Shaping a minibinder against a Nocardia PE family protein

The starting design is an 87-residue minibinder whose two helices lie against a largely helical PE family protein from Nocardia, or possibly one domain of it.

Target sequence: MGIPQIDFGNAEIKALNEAVANGSFSITAEAAHEAKHQYDVMLTEIARVRQQVNRATHVTGFGGFQSAQELQAGFANKATDGVAVVDQLSDAVRQVQIAYLRAGKQFEEADQVNADRLRRLANTTQDNGDAS

Starting binder: MSEEEKELEKVEEILYEVFEAFEKLVENILKRHIKLIIRLAEKSNTSNPTLIIEIGIKIIYQLLGGFLKSMFEILIEIFEEVEEALE

Backbone model:
């Protein structure tokens, strides 16, 4: 099941990164850590929503007649799409977090966040259907 | 109540819980991002404060807009599938 790549502000994030790289945008280390903290809180809240949506992918207890089973399957498929949307939102938030860290010259921390972000992206695209 | 009405009620309960979670998320993101933009503008001493505010507002607008659009499209598809299942 594929949902399109959602534009969560790719041009705006790119503009922020370019402004950081060329020196026209900078902030203090304290401000960068405050921004990181606020985005960490947002990521925790997004994870809670992800859990709620993910529960919908496992809904059970529908009746045994044909239309009920079709409804259950269709609902689960769309809930899976919802999880993918939430995951893309989380990735966009991490990209913004990285930009603010770099704006505050927190390059090692930004690199750590980016490594985690890329690891998460790789995990969401891997086929993990092998039960063996 | 009929079996179909029971199943519709189950779907409605799950959708309500998910929608409530989405509503809370949007509210929290908006509140936190507005406070962050204000604090960054107040603490900036080496960058253009107008640029900080402009970029921050555009980022939150795109984050929330993209999220709401995508989730609304999914909800429409769910309602279409419910109608098809009840034919």
């Amino acid at each position: 099941m594929g949902i399109p790549q959602i534009d969560f502000g790719n041009a705006e994030i790119k503009a922020l990164n370019e402004a950081v790289a060329n020196g026209s945008f900078s902030i203090t280390a304290e401000a960068a850590h405050e921004a990181k903290h606020q985005y960490d809180v947002m990521l925790t809240e997004i994870a809670r929503v992800r859990q709620q949506v993910n529960r919908a992918t496992h809904v059970t207890g529908f009746g045994g007649f044909q239309s009920a089973q079709e409804l259950q399957a269709g609902f689960a498929n769309k809930a899976t799409d919802g999880v993918a949307v939430v995951d893309q939102l989380s990735d966009a938030v991490r990209q913004v977090q990285i930009a603010y860290l770099r704006a505050g010259k927190q390059f090692e921390e930004a690199d750590q966040v980016n490594a985690d972000r890329l690891r998460r992206l790789a995990n969401t695209t891997q086929d993990n259907g092998d039960a063996s | 109540m009929s079996e179909e009405e029971k199943e519709l009620e189950k779907v409605e309960e799950i959708l309500y819980e998910v929608f409530e979670a989405f509503e809370k998320l949007v509210e929290n993101i908006l509140k936190r991002h507005i406070k962050l933009i204000i604090r960054l503008a107040e603490k900036s001493n080496t960058s253009n404060p107008t640029l900080i505010i402009e970029i921050g507002i555009k980022i939150i607008y795109q984050l929330l807009g993209g999220f709401l659009k995508s989730m609304f499209e999914i909800l429409i598809e769910i309602f279409e599938e419910v109608e098809e299942a009840l034919e």

The binder's first helix runs from target Phe62 and Phe75, past Val53 and Val49, to Tyr39 and Ala31. The second returns by way of target Phe25, Leu16, Phe8, Leu89 and Val85 to Lys78 and Leu71. None of these binders has been made or assayed, so every structure and outcome here is computed. Each round swaps binder residues in the current lead, the best design so far, and is judged against it.

Round 1. Binder Ile59 touches target Val96, Leu63 touches target Phe8 and Leu89, and Glu77 forms a salt bridge with target Lys78 while lying near the like-charged Asp81. What follows from p.Ile59Arg + p.Leu63Ile + p.Glu77Tyr? Prediction: The variant ranks far worse, and the starting design remains the lead. No reliable bound arrangement emerges. A charge beside Val96, a reshaped side chain at 63 or the missing salt bridge could each contribute.

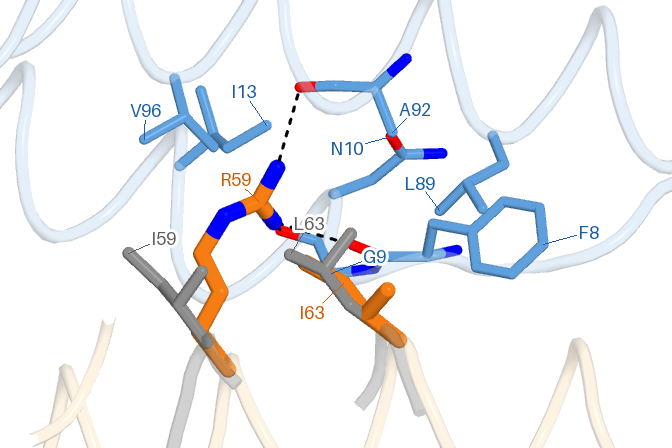
Binder swaps p.Ile59Arg + p.Leu63Ile near target Phe8, Leu89 and Val96, with old side chains gray, new ones orange and target residues blue. Only one of the repeated predictions is pictured each time, with dashes for its possible hydrogen bonds; some don't hold up in repeat predictions, and the text doesn't count them.

Round 2. Binder His33 rests against target Tyr39 and hydrogen-bonds to it. How does p.His33Met fare? Prediction: Predicted binding is greatly improved, and this becomes the current lead. Met33 gives up the hydrogen bond but lies against both target Gln38 and Tyr39. Elsewhere, binder Met71 reaches target Gly82, while binder Arg32 leaves target Met42 and binder Glu81 loses its salt bridge to target Lys78. A flexible, nonpolar side chain probably fits here better than a rigid, polar ring.

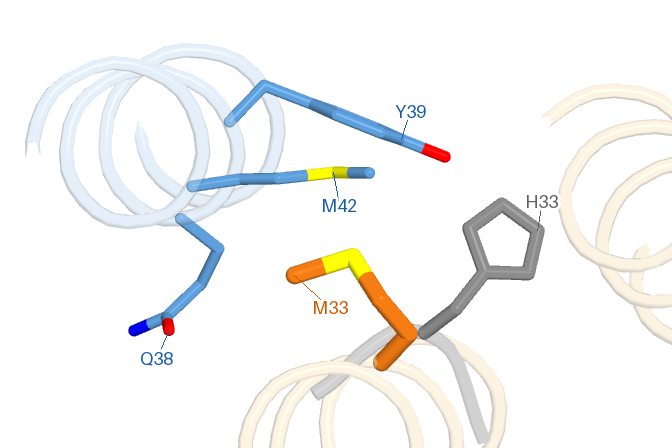
Binder swap p.His33Met with target Gln38, Tyr39 and Met42.

Round 3. Binder Glu7 touches target Phe62 and hydrogen-bonds to the backbone of Gly63. Does reversing its charge with p.Glu7Lys matter? Prediction: The ranking is about the same, so the lead stays. Lys7 loses the hydrogen bond but touches target Phe62 and Ala68. The hydrocarbon stem shared by both side chains may count for more than the charge.

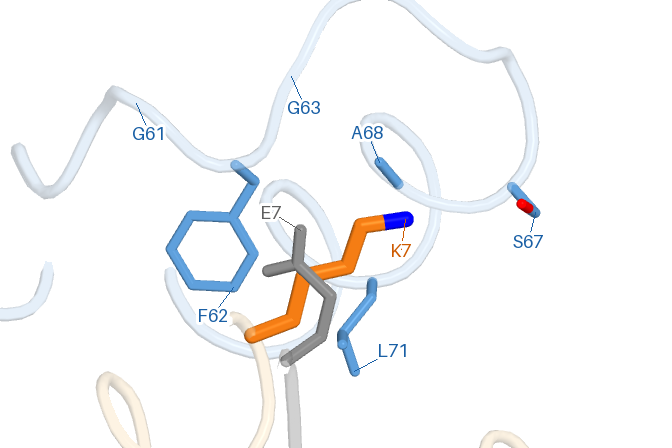
Binder swap p.Glu7Lys with target Phe62, Gly63 and Ala68.

Round 4. Binder Lys10 hydrogen-bonds to the backbone of target Thr60 and Gly61. What does p.Lys10Glu do? Prediction: Predicted binding is essentially unchanged, and the lead keeps its lysine. Glu10 makes no lasting contact with the target. The lost bonds apparently add little, perhaps because water can satisfy the same groups.

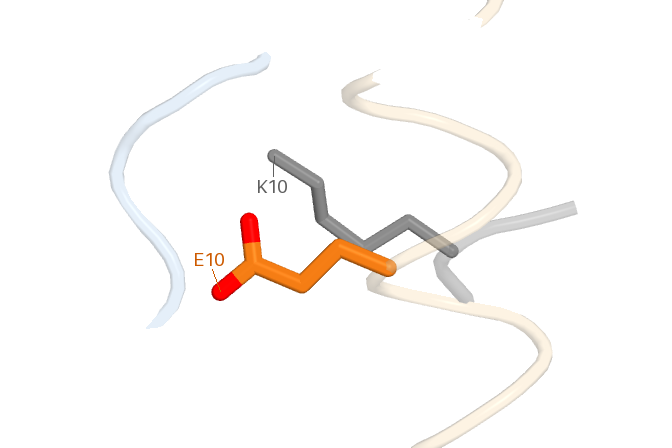
Binder swap p.Lys10Glu, with the old binder laid onto the new pose and no target residue near enough to draw.

Round 5. Binder Leu15 leans on target Phe75. What happens when p.Leu15Phe puts a ring there? Prediction: The two designs rank about level, and Leu15 stays. Phe15 meets the same Phe75 and finds no new partner, which suggests that either nonpolar side chain does the job.

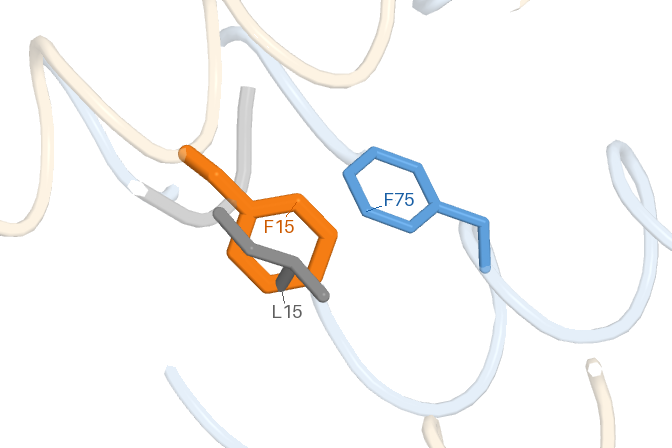
Binder swap p.Leu15Phe with target Phe75.

Round 6. Binder Val18 touches target Val53, and binder Phe67 lies against target Val85 and Leu89. Where does p.Val18Ser + p.Phe67His leave the design? Prediction: It ranks far worse and is set aside. The binder has no dependable placement on the target. Both swaps offer polar groups to nonpolar surfaces, a likely cost, though their shares cannot be separated.

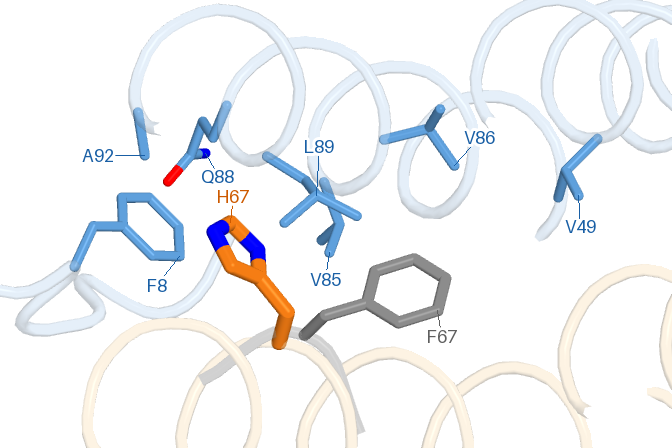
Binder swap p.Phe67His with target Phe8, Val85 and Leu89.

Round 7. Binder Ile14 sits among target Ala56, Val59 and Phe75, while binder Leu51 only grazes target Ser24 and Phe25. What comes of p.Ile14Val + p.Leu51Met? Prediction: Predicted binding is reduced, so neither swap is kept. Val14 retains the same neighbours, and Met51 settles against Ser24 and Phe25. These contacts do not explain the decline, although the smaller valine may fill its space less well.

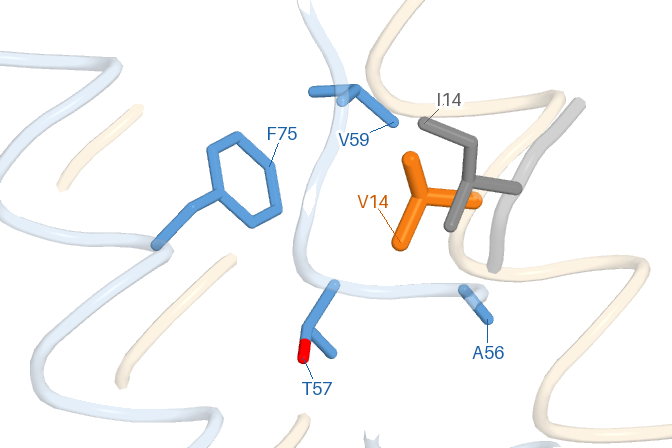
Binder swap p.Ile14Val with target Ala56, Val59 and Phe75.

Round 8. In the current lead, binder Leu63 touches target Leu89 and Val93. How does the target respond to p.Leu63Lys? Prediction: This variant ranks far worse, leaving the lead in place. Its position on the target is uncertain. The likely cause is a positive charge pushed among nonpolar residues, where it would shed water without gaining an acidic partner.

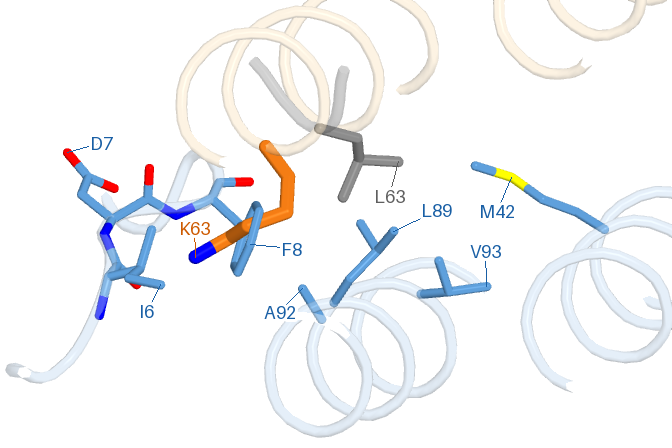
Binder swap p.Leu63Lys near target Phe8, Leu89 and Val93, with the variant laid onto the earlier design's pose.

Round 9. Binder Leu40 touches target Ala31, Ala35 and Tyr100, and binder Leu63 still meets target Leu89 and Val93. What is the effect of p.Leu40Arg + p.Leu63Pro? Prediction: Predicted binding is sharply reduced, and both swaps are dropped. No trustworthy complex is modelled. Proline tends to disrupt a helix, and arginine brings charge to a nonpolar patch, so either could be responsible.

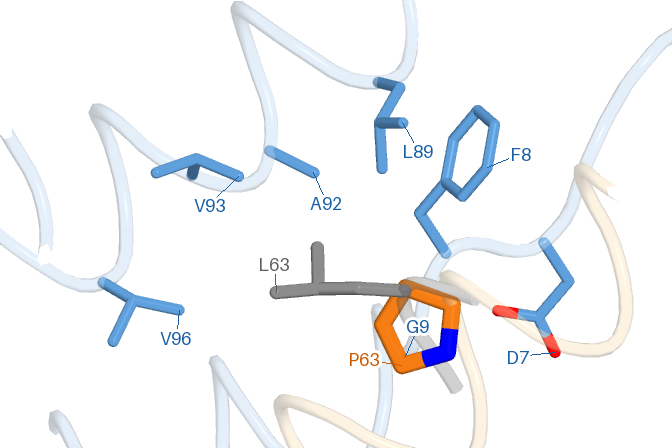
Binder swap p.Leu63Pro with target Phe8, Leu89 and Val93.

Round 10. Binder Val18 contacts target Val53, and binder Ile29 contacts target Met42. What if a methyl group is added to one and taken from the other, with p.Val18Ile + p.Ile29Val? Prediction: The pair ranks better and joins the current lead. Ile18 reaches target Gln52 as well as Val53, while Val29 keeps Met42. Fuller nonpolar contact at 18 is a plausible reason, consistent with round 6, but neither swap is tested alone.

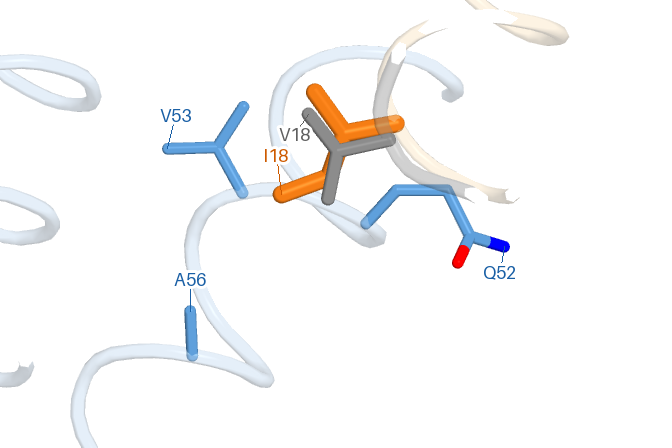
Binder swap p.Val18Ile with target Gln52, Val53 and Ala56.

Round 11. Binder Ser70 touches target Val85, Ile74 touches target Lys78 and Asp81, and Ala85 just brushes target Leu71. How does p.Ser70Ala + p.Ile74Leu + p.Ala85Phe compare? Prediction: Predicted binding is improved, and all three are carried forward. Ala70 meets target Ile6 and Val85, Leu74 keeps only Asp81, and Phe85 spreads over target Ser67, Ala68 and Leu71. Added nonpolar coverage may help, as may the helix-forming tendency of alanine and leucine, but the credit belongs to the set.

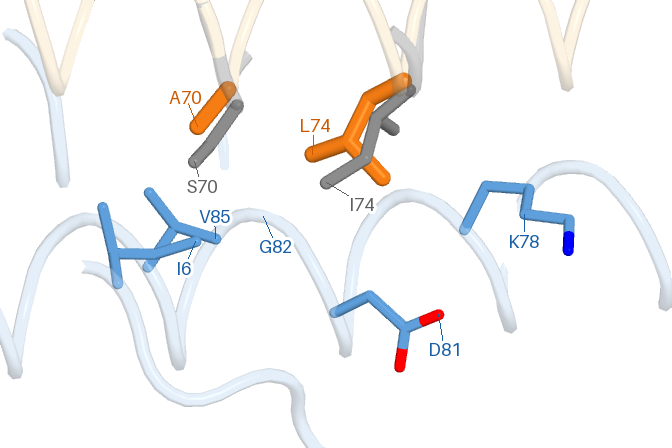
Binder swaps p.Ile74Leu + p.Ser70Ala with target Ile6, Lys78, Asp81 and Val85.

Round 12. Binder Leu15 still rests on target Phe75. What changes with p.Leu15Lys? Prediction: The design ranks far worse, and the lead keeps leucine. Lys15 has no stable contact with the target. Since phenylalanine is tolerated here, the position seems to need nonpolar cover for Phe75 more than one exact shape.

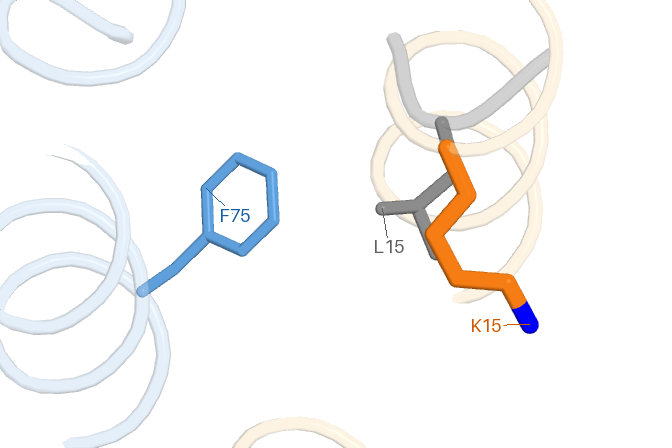
Binder swap p.Leu15Lys with target Phe75.

Round 13. Binder Leu63 now touches target Leu89, Ala92 and Val93. What does p.Leu63Gln bring? Prediction: Predicted binding is improved, making this the current lead. Gln63 lies against target Phe8 and Leu89 and hydrogen-bonds to the Phe8 backbone. Nearby, binder Ile55 gains target Glu12, and binder Ile59 gains target Ile13. The site apparently accepts a neutral amide that finds a partner, whereas lysine would have to bury a full charge.

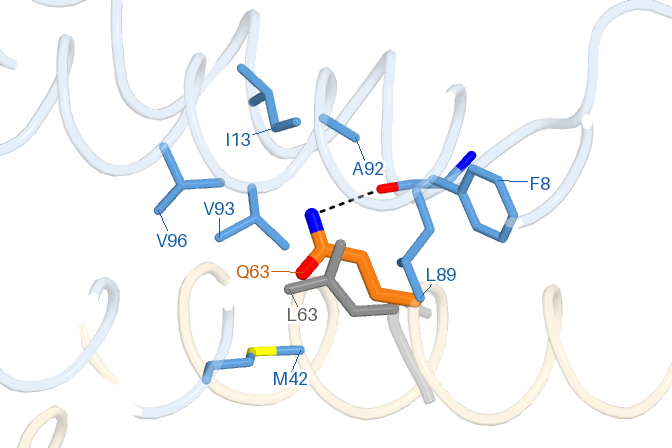
Binder swap p.Leu63Gln with target Phe8, Leu89, Ala92 and Val93.

Round 14. Binder Glu7 touches target Phe62 and bonds to the Gly63 backbone, Ala21 touches target Val49, and Leu75 has no regular target partner. How does p.Glu7Ile + p.Ala21Ser + p.Leu75Ile turn out? Prediction: It ranks better, and the current lead takes all three. Ile7 keeps Phe62 without the hydrogen bond, Ser21 touches target Val49 and Gln52, and Ile75 remains off the interface. Binder Phe22 and Met71 also pick up target Val49 and Val53, respectively, while binder Val11 leaves target Phe75. Isoleucine may suit the Phe62 ring, but a broader adjustment of the helices could matter as much.

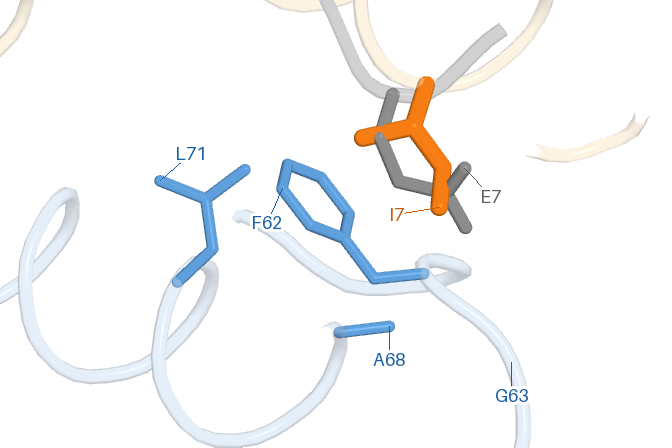
Binder swap p.Glu7Ile with target Phe62, Gly63 and Leu71.

Round 15. Binder Ile55 lies against target Glu12, Ala15 and Leu16. Does moving its branch point with p.Ile55Leu make a difference? Prediction: Predicted binding is much as before, so Ile55 stays. Leu55 touches the same residues, suggesting that this surface accepts either isomer.

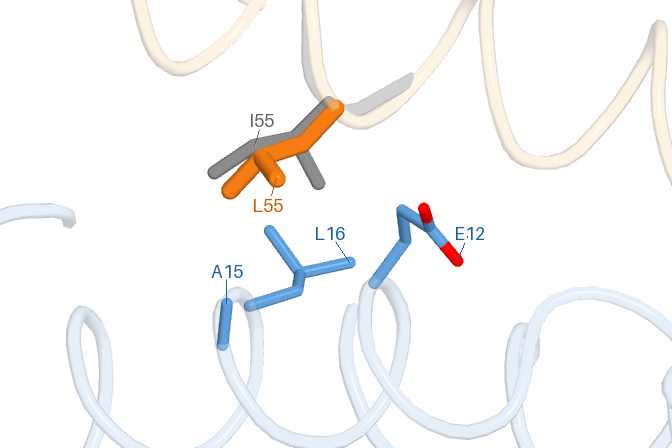
Binder swap p.Ile55Leu with target Glu12, Ala15 and Leu16.

Round 16. Binder Arg32 touches target Gln38 and Val41 and hydrogen-bonds to Gln38, while binder Ile55 meets target Glu12, Ala15 and Leu16. What results from p.Arg32Ile + p.Ile55Tyr? Prediction: The pair ranks worse and is not adopted. Ile32 adds target Met42 but loses the hydrogen bond, and Tyr55 trades target Glu12 for Ala19 and Phe25. Despite some new contacts elsewhere, binder Met33 parts from target Gln38 and Tyr39. That loss may outweigh the gains, though it cannot be pinned on either swap.

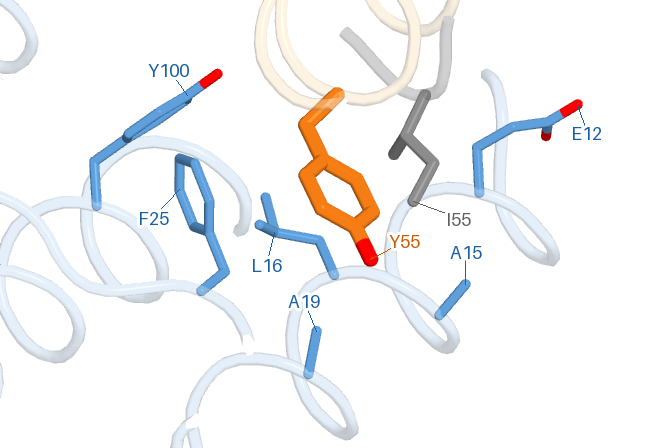
Binder swap p.Ile55Tyr with target Glu12, Leu16, Ala19 and Phe25.

The best design overall comes from round 14. It ranks far better than the start, and its interface is predicted with confidence. It carries p.Glu7Ile + p.Val18Ile + p.Ala21Ser + p.Ile29Val + p.His33Met + p.Leu63Gln + p.Ser70Ala + p.Ile74Leu + p.Leu75Ile + p.Ala85Phe.

Final binder: MSEEEKILEKVEEILYEIFESFEKLVENVLKRMIKLIIRLAEKSNTSNPTLIIEIGIKIIYQQLGGFLKAMFELIIEIFEEVEEFLE

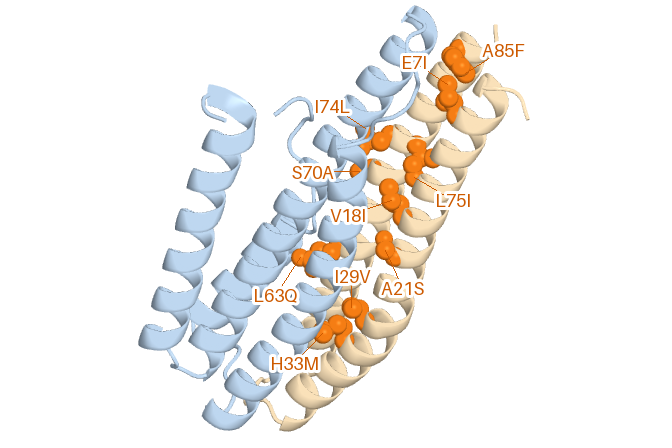
The whole final complex, with the target pale blue, the binder pale orange and side chains that differ from the start as orange spheres.

For this target, the predictions favor a long nonpolar face with a few well-placed polar groups. Single swaps give the clearest guidance. Binder position 33 prefers methionine to histidine against target Gln38 and Tyr39, position 15 needs leucine or phenylalanine on target Phe75, and position 63 does best with glutamine bonded to the target Phe8 backbone. Position 55 accepts isoleucine or leucine, and reversing the charge at 7 or 10 matters little.

Combined swaps lend weaker support to binder Ile14 near target Val59, Ile18 on target Val53, Phe67 on target Val85 and Leu89, and Ala70 and Phe85 covering target Val85 and Leu71. Above all, the predictions argue against lysine at binder 15 or 63. Less certainly, they also disfavor arginine at 40 or 59, polar residues at 18 or 67, proline within the second helix, and pairing isoleucine at 32 with tyrosine at 55.